# Side-chain replacements in a minibinder against UDP-N-acetylmuramate–alanine ligase

The target was UDP-N-acetylmuramate–alanine ligase from Bacteroidota, or possibly one domain of it.

Target sequence: MKNHYLFSYGTLQLEKVQLESYGRILKGAKDVLENYRIEQLEITDKTVLAKSLQQFHPIAIPSKNREDHIEGVIFEITEEELLETDTYEVSDYKRVLETFKSGKKAWVYISNIN

Starting minibinder: SEFDRLHEQLRATTDQAEFERLFVRFVEAARKSGASKADTVRKFAILRKRAGALFGPAVVEKLFFRGD

Folding the sequences together gives this model.
Amino acid sequence: MKNHYLFSYGTLQLEKVQLESYGRILKGAKDVLENYRIEQLEITDKTVLAKSLQQFHPIAIPSKNREDHIEGVIFEITEEELLETDTYEVSDYKRVLETFKSGKKAWVYISNIN
Amino acid sequence: SEFDRLHEQLRATTDQAEFERLFVRFVEAARKSGASKADTVRKFAILRKRAGALFGPAVVEKLFFRGD
């Protein structure tokens, strides 16, 4: 039974999303992911687009520009919760372990496409 | 519990404005409840489905996804 750290730069930072997804409020601390930038990916599922106002979702992409960074929150989560998050963040994302500006190591979902 | 009572009220509510007001209180009650993780996830899922059926996807996105 191992706890993990997960960095969120999106809606998982919201208490209501945490309650819906995990059934609890997560403990978190602000941090910064350096050498990454956010890109907006277009939602291509026409059924989703017909029912939603949001056409894009954010995705972290490695950047060679040293000034590029992503602000967010690192949360403590259980291994079970991390695996549940994997099902939530499907094929466009992969999970990698990074060292953040604070020196903490945490998982982050980034682009699965080069 | 207030969490249980608000859930039942939201399951009965058909007016969008009232549903949204009660939902804010429901989320706050969930934060303070002693309910299990499974019960909490189940209650949110029921309300998400109900909101979609009554008010459409824009309201679902507003209440369950959007917080920026």

All structures and effects on binding were computed, not measured.

## Helix 2 and the end of helix 3

The first design combined V27S and A30L in helix 2 of the starting binder, the initial incumbent. Val27 had rested against target Lys16, and Ala30 had grazed target Leu19. The pair was predicted to be deleterious. No reliable bound structure emerged, and either lost nonpolar contact at position 27 or crowding at position 30 could have been responsible.

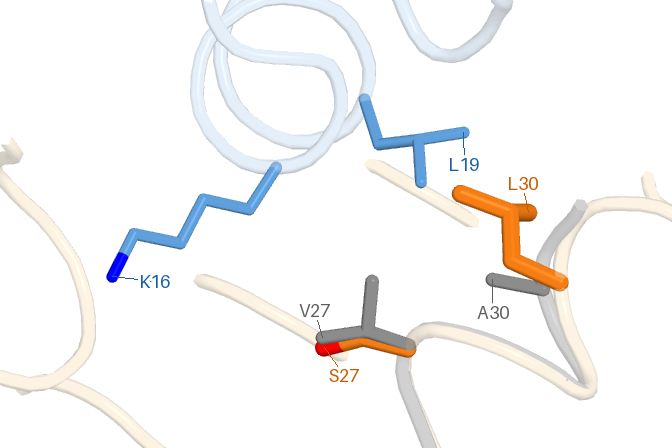
V27S and A30L are overlaid on the incumbent's pose, with old side chains in gray, new ones in orange, and target Lys16 and Leu19 in blue. Throughout, dashed lines are the polar contacts of just the one model drawn; the discussion ignores those that don't recur across predictions.

A30E alone placed an acid where alanine had lightly touched target Leu19. Predicted binding was weaker. The binder could not be placed with confidence, perhaps because a longer, charged side chain fitted poorly beside leucine.

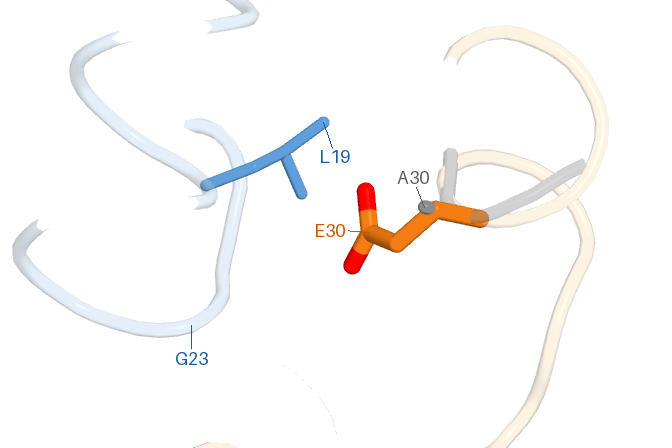
A30E is overlaid on the incumbent's pose near target Leu19 and Gly23.

In helix 3, F44H changed a ring that lay against target Leu19 and Glu20. The predicted effect was negative. The new contacts were uncertain, but the smaller, more polar histidine probably covered this surface less well.

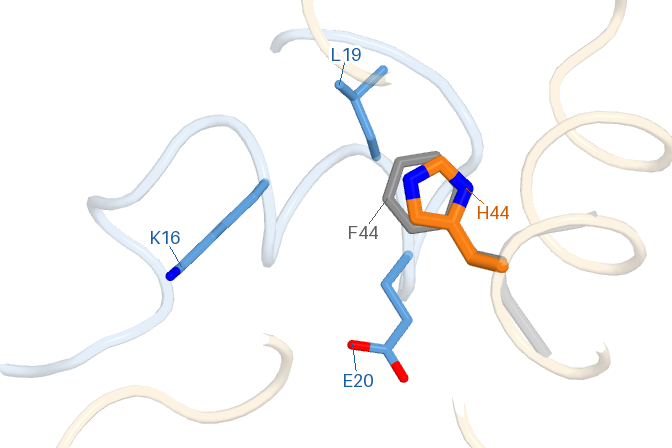
F44H is superimposed on the earlier pose beside target Lys16, Leu19 and Glu20.

One turn along, R48Y replaced the arginine that formed a salt bridge with target Glu20. The modelled interaction got weaker, and no dependable pose was found. Tyrosine lacks a positive charge, so loss of the ion pair was a likely cause.

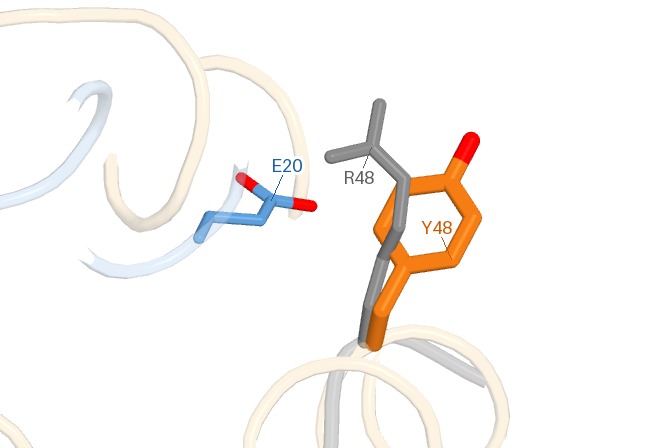
R48Y is overlaid on the incumbent's pose next to target Glu20.

## Helices 2 and 4

V27Q and L63E altered two neighbors of target Lys16: Val27 leaned on it, and Leu63 hydrogen-bonded to it through the backbone. Together they were predicted to be deleterious, leaving the binding mode unresolved. Exchanging nonpolar side chains for polar ones may have loosened the packing around the lysine, although neither replacement was tested alone.

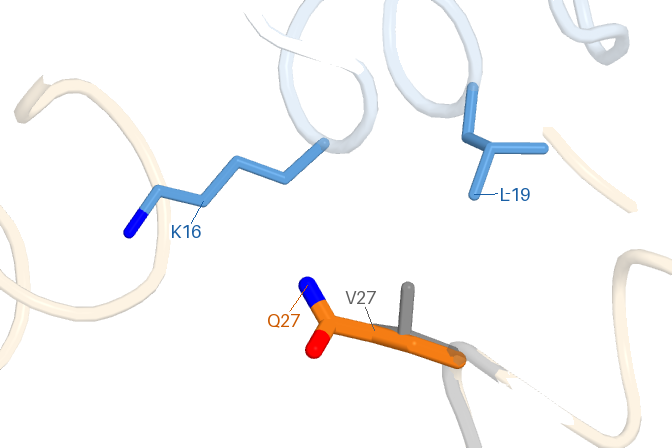
V27Q is shown with target Lys16 and Leu19.

The next design paired A30D, at the edge of target Leu19, with P57D, at a helix 4 proline that had no consistent target contact. Predicted binding was weaker, with no trustworthy pose. Leucine, glutamate and aspartate at position 30 had all accompanied losses, suggesting limited room, but only glutamate had been tested in isolation.

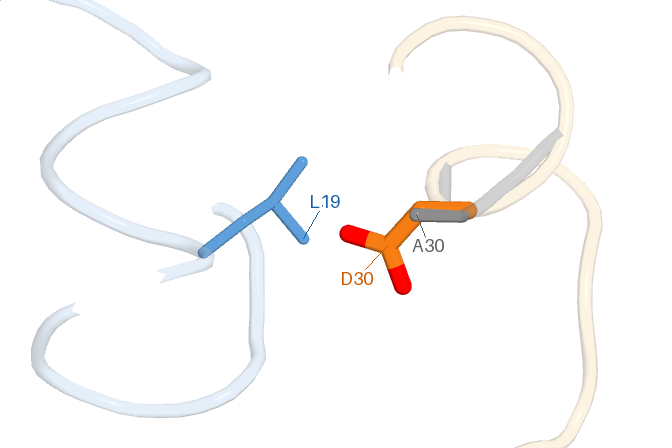
A30D is superimposed on the earlier pose beside target Leu19.

A58G removed the methyl group from another helix 4 residue without a persistent partner on the target. The predicted effect was negative, and the complex was poorly defined. Contacts did not explain this result, though glycine's flexibility may have destabilized the helix.

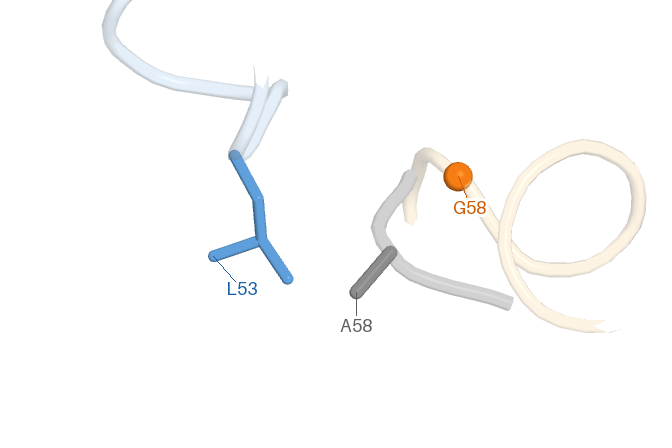
A58G is overlaid on the incumbent's pose with target Leu53.

## The start of helix 3 and the C-terminal loop

K37A shortened a lysine that lay against target Gly23 and Arg24, close to the latter's like charge, and formed a salt bridge with target Glu81. The modelled interaction got weaker. No reliable pose was obtained; presumably the loss of the long side chain's contacts outweighed any relief from repulsion.

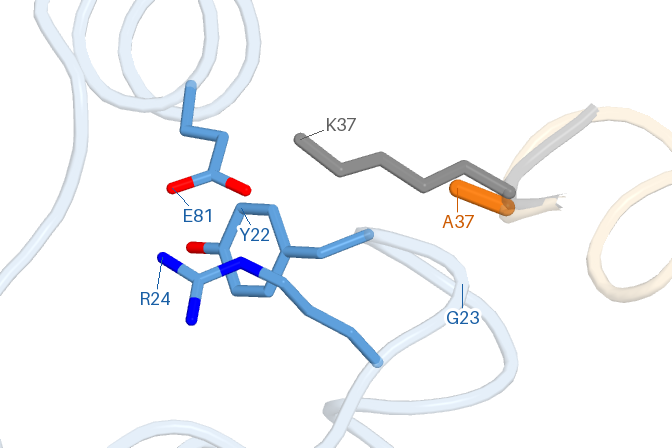
K37A is superimposed on the earlier pose near target Tyr22, Gly23, Arg24 and Glu81.

D68R reversed the side-chain charge of the binder's last residue, which had made no stable contact with the target. The replacement was predicted to be beneficial, and this design became the incumbent. Arg68 lay against target His57, Glu89 and Tyr93, forming a salt bridge with the glutamate and a hydrogen bond to the tyrosine. Its backbone hydrogen-bonded to target Ser8 and to the backbone of Gly10, Thr11 and Leu12.

Binder Arg66 also gained contacts with target Thr11 and Tyr88, while binder Leu63 lost its bond to target Lys16. A long cation probably suited this acidic, aromatic site better than aspartate and helped anchor the loop.

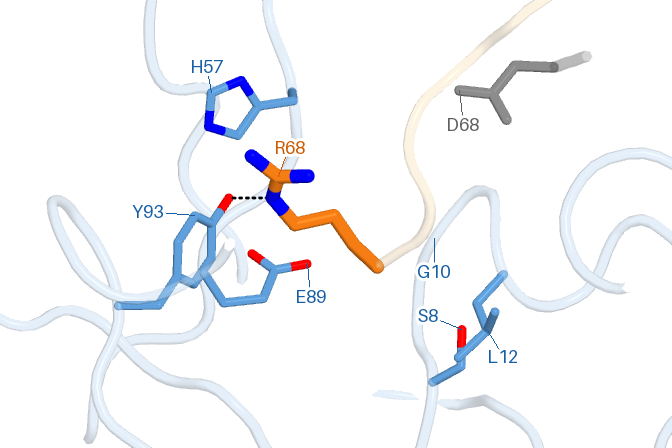
D68R is shown with the old binder overlaid on the new pose, among target Ser8, Gly10, Leu12, His57, Glu89 and Tyr93.

On that background, T40I and F65P replaced a threonine touching target Gly23 and a loop phenylalanine touching target Thr11. Predicted binding was stronger, and both replacements were carried forward. Ile40 reached target Leu19 as well as Gly23, and Pro65 settled against target Lys16 and Val17. New backbone hydrogen bonds ran from binder Lys62 and Leu63 to target Lys16, and from Arg68 to target Thr11. Added nonpolar contact, a stiffer loop, or both could have accounted for the gain.

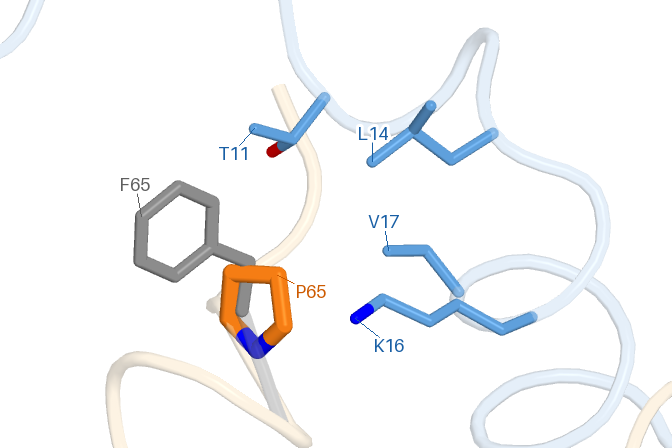
F65P is shown with target Thr11, Leu14, Lys16 and Val17.

K37W and G67Q were then made together. Lys37 had lain against target Gly23 and Arg24, while Gly67 had only brushed target Thr11, Leu12, Val17 and Glu89. The predicted effect was strongly negative, and no convincing complex formed in the model. The bulky indole or the long glutamine may have failed to fit, but their effects could not be separated.

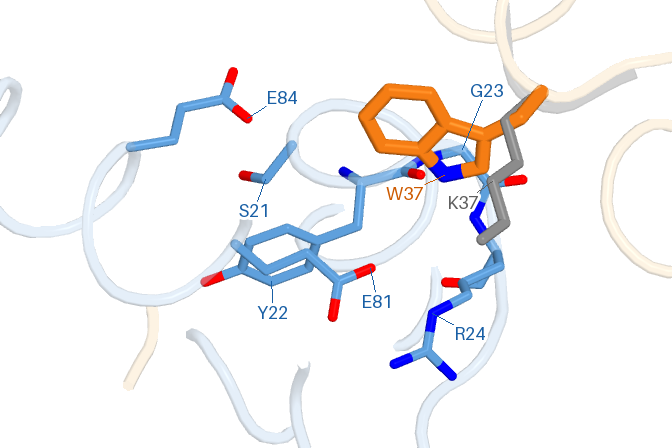
K37W is overlaid on the incumbent's pose near target Ser21, Tyr22, Gly23, Arg24, Glu81 and Glu84.

V41R and G67N changed a valine that skimmed target residues Leu19 through Gly23, along with the same lightly engaged glycine. The modelled interaction got stronger, making this design the incumbent. Arg41 lay along target Ser21, Tyr22 and Gly23, hydrogen-bonded to the Ser21 backbone and formed a salt bridge with target Glu84. Asn67 nestled against target Val17 and Tyr88, hydrogen-bonding to Ser21 and Tyr22 and, through its backbone, to Tyr88. Binder Arg66 lost its contact with Tyr88. Both new residues appeared to reach polar partners that their predecessors could not, so neither could be given sole credit.

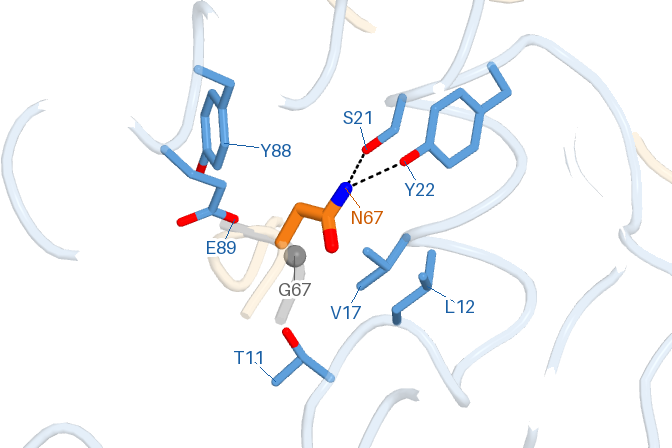
G67N is shown among target Thr11, Leu12, Val17, Ser21, Tyr22, Tyr88 and Glu89.

## The helical face opposite target Lys16 to Arg24

F44R substituted arginine for the ring covering target Leu19 and Glu20. Predicted binding was far weaker, and the binder had no well-defined placement. Although arginine could in principle pair with Glu20, this result and F44H both suggested that the site depended on nonpolar packing.

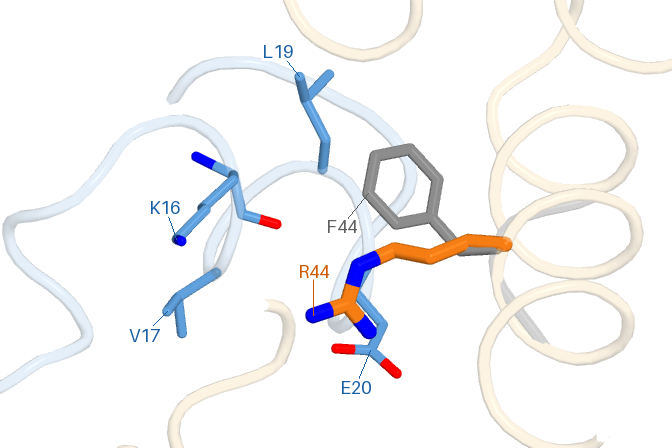
F44R is superimposed on the earlier pose beside target Lys16, Val17, Leu19 and Glu20.

F23P replaced a helix 2 phenylalanine that made only glancing contact with target Lys16. It was predicted to be deleterious. Pro23 had no lasting target contact, and binder Lys62 lost its backbone hydrogen bond to Lys16. Proline may have distorted the helix or removed internal packing that positioned nearby residues.

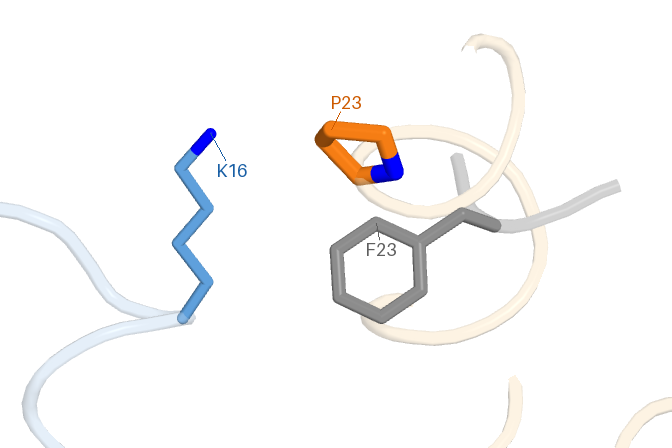
F23P is shown near target Lys16, with the old binder overlaid on the new pose.

I40L exchanged the isoleucine touching target Leu19 and Gly23 for its isomer. The predicted effect was negative. Leu40 kept only the Gly23 contact, binder Lys37 shifted from target Arg24 to Tyr22, and binder Arg41 lost its hydrogen bond to target Ser21. Isoleucine's shape apparently mattered, since neither leucine nor threonine had engaged Leu19.

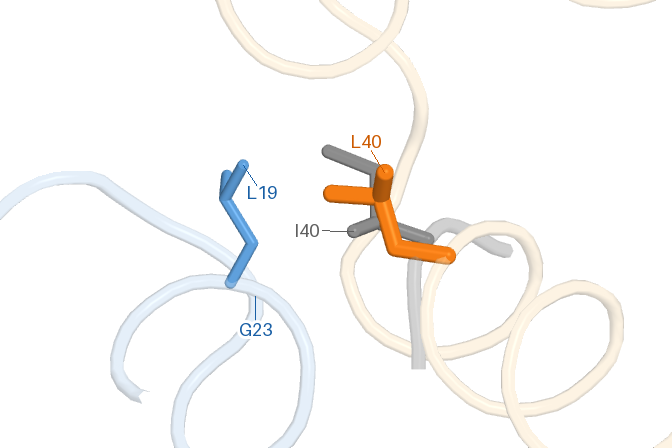
I40L is shown with target Leu19 and Gly23.

K37L removed the charge from the residue that contacted target Gly23 and Arg24 and paired with Glu81. The replacement was predicted to be neutral, and the incumbent was retained. Leu37 preserved the packing while losing both the salt bridge and the repulsion from Arg24, changes that may have cancelled. Taken with K37A, this suggested that aliphatic bulk mattered more here than charge.

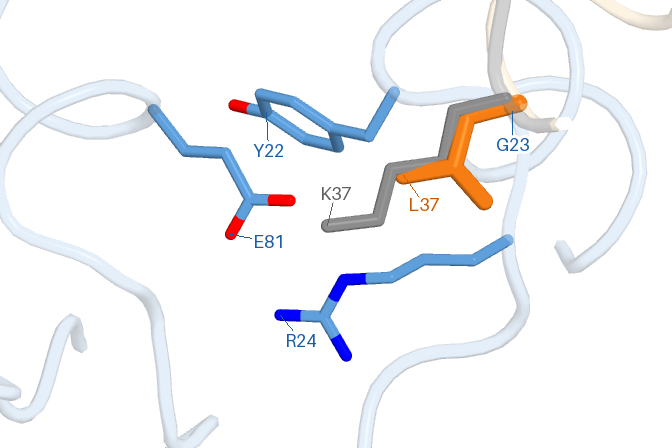
K37L is shown with target Tyr22, Gly23, Arg24 and Glu81.

## The whole interface

The best design in the series carried T40I, V41R, F65P, G67N and D68R. Its predicted binding was far stronger than that of the starting binder, and its interface was modelled with confidence.

Final minibinder: SEFDRLHEQLRATTDQAEFERLFVRFVEAARKSGASKADIRRKFAILRKRAGALFGPAVVEKLFPRNR

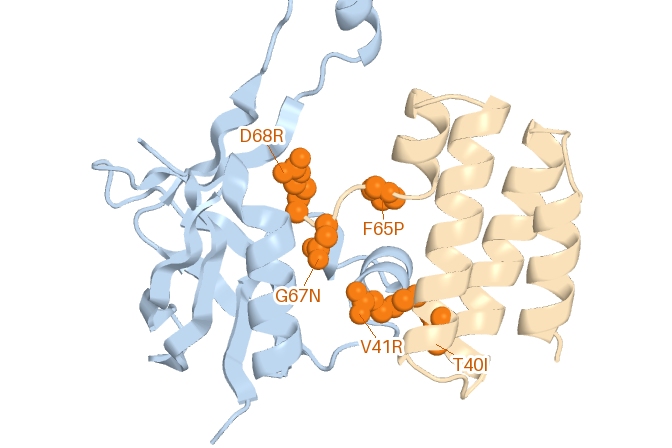
The final complex is shown with the target in pale blue, the binder in pale orange, and side chains that differ from the start as orange spheres.

On the binder's helices, the predictions favored a nonpolar center: Val27 against target Lys16, Ile40 and Phe44 over target Leu19, and lysine or leucine at position 37 against target Gly23 and Arg24. Around it, binder Arg31, Arg41 and Arg48 paired with target Glu15, Glu84 and Glu20, respectively, although position 31 was never varied. The backbone of binder residues 62 and 63 also held target Lys16.

In the loop, the predictions favored proline at position 65 and a short amide at position 67 to bond with target Ser21 and Tyr22, each tested only as part of a pair. Arginine at position 68 was favored on its own. In the final model it retained packing against target His57 and Tyr93 and backbone bonding to Thr11, though not the Glu89 salt bridge.

The predictions argued against polar or charged residues at position 44, leucine at 40, alanine at 37, tyrosine at 48, glutamate at 30, and helix-breaking residues at 23 and 58. Polar residues at 27 and 63, leucine or aspartate at 30, aspartate at 57, tryptophan at 37 and glutamine at 67 were disfavored less certainly, because they appeared only in paired replacements.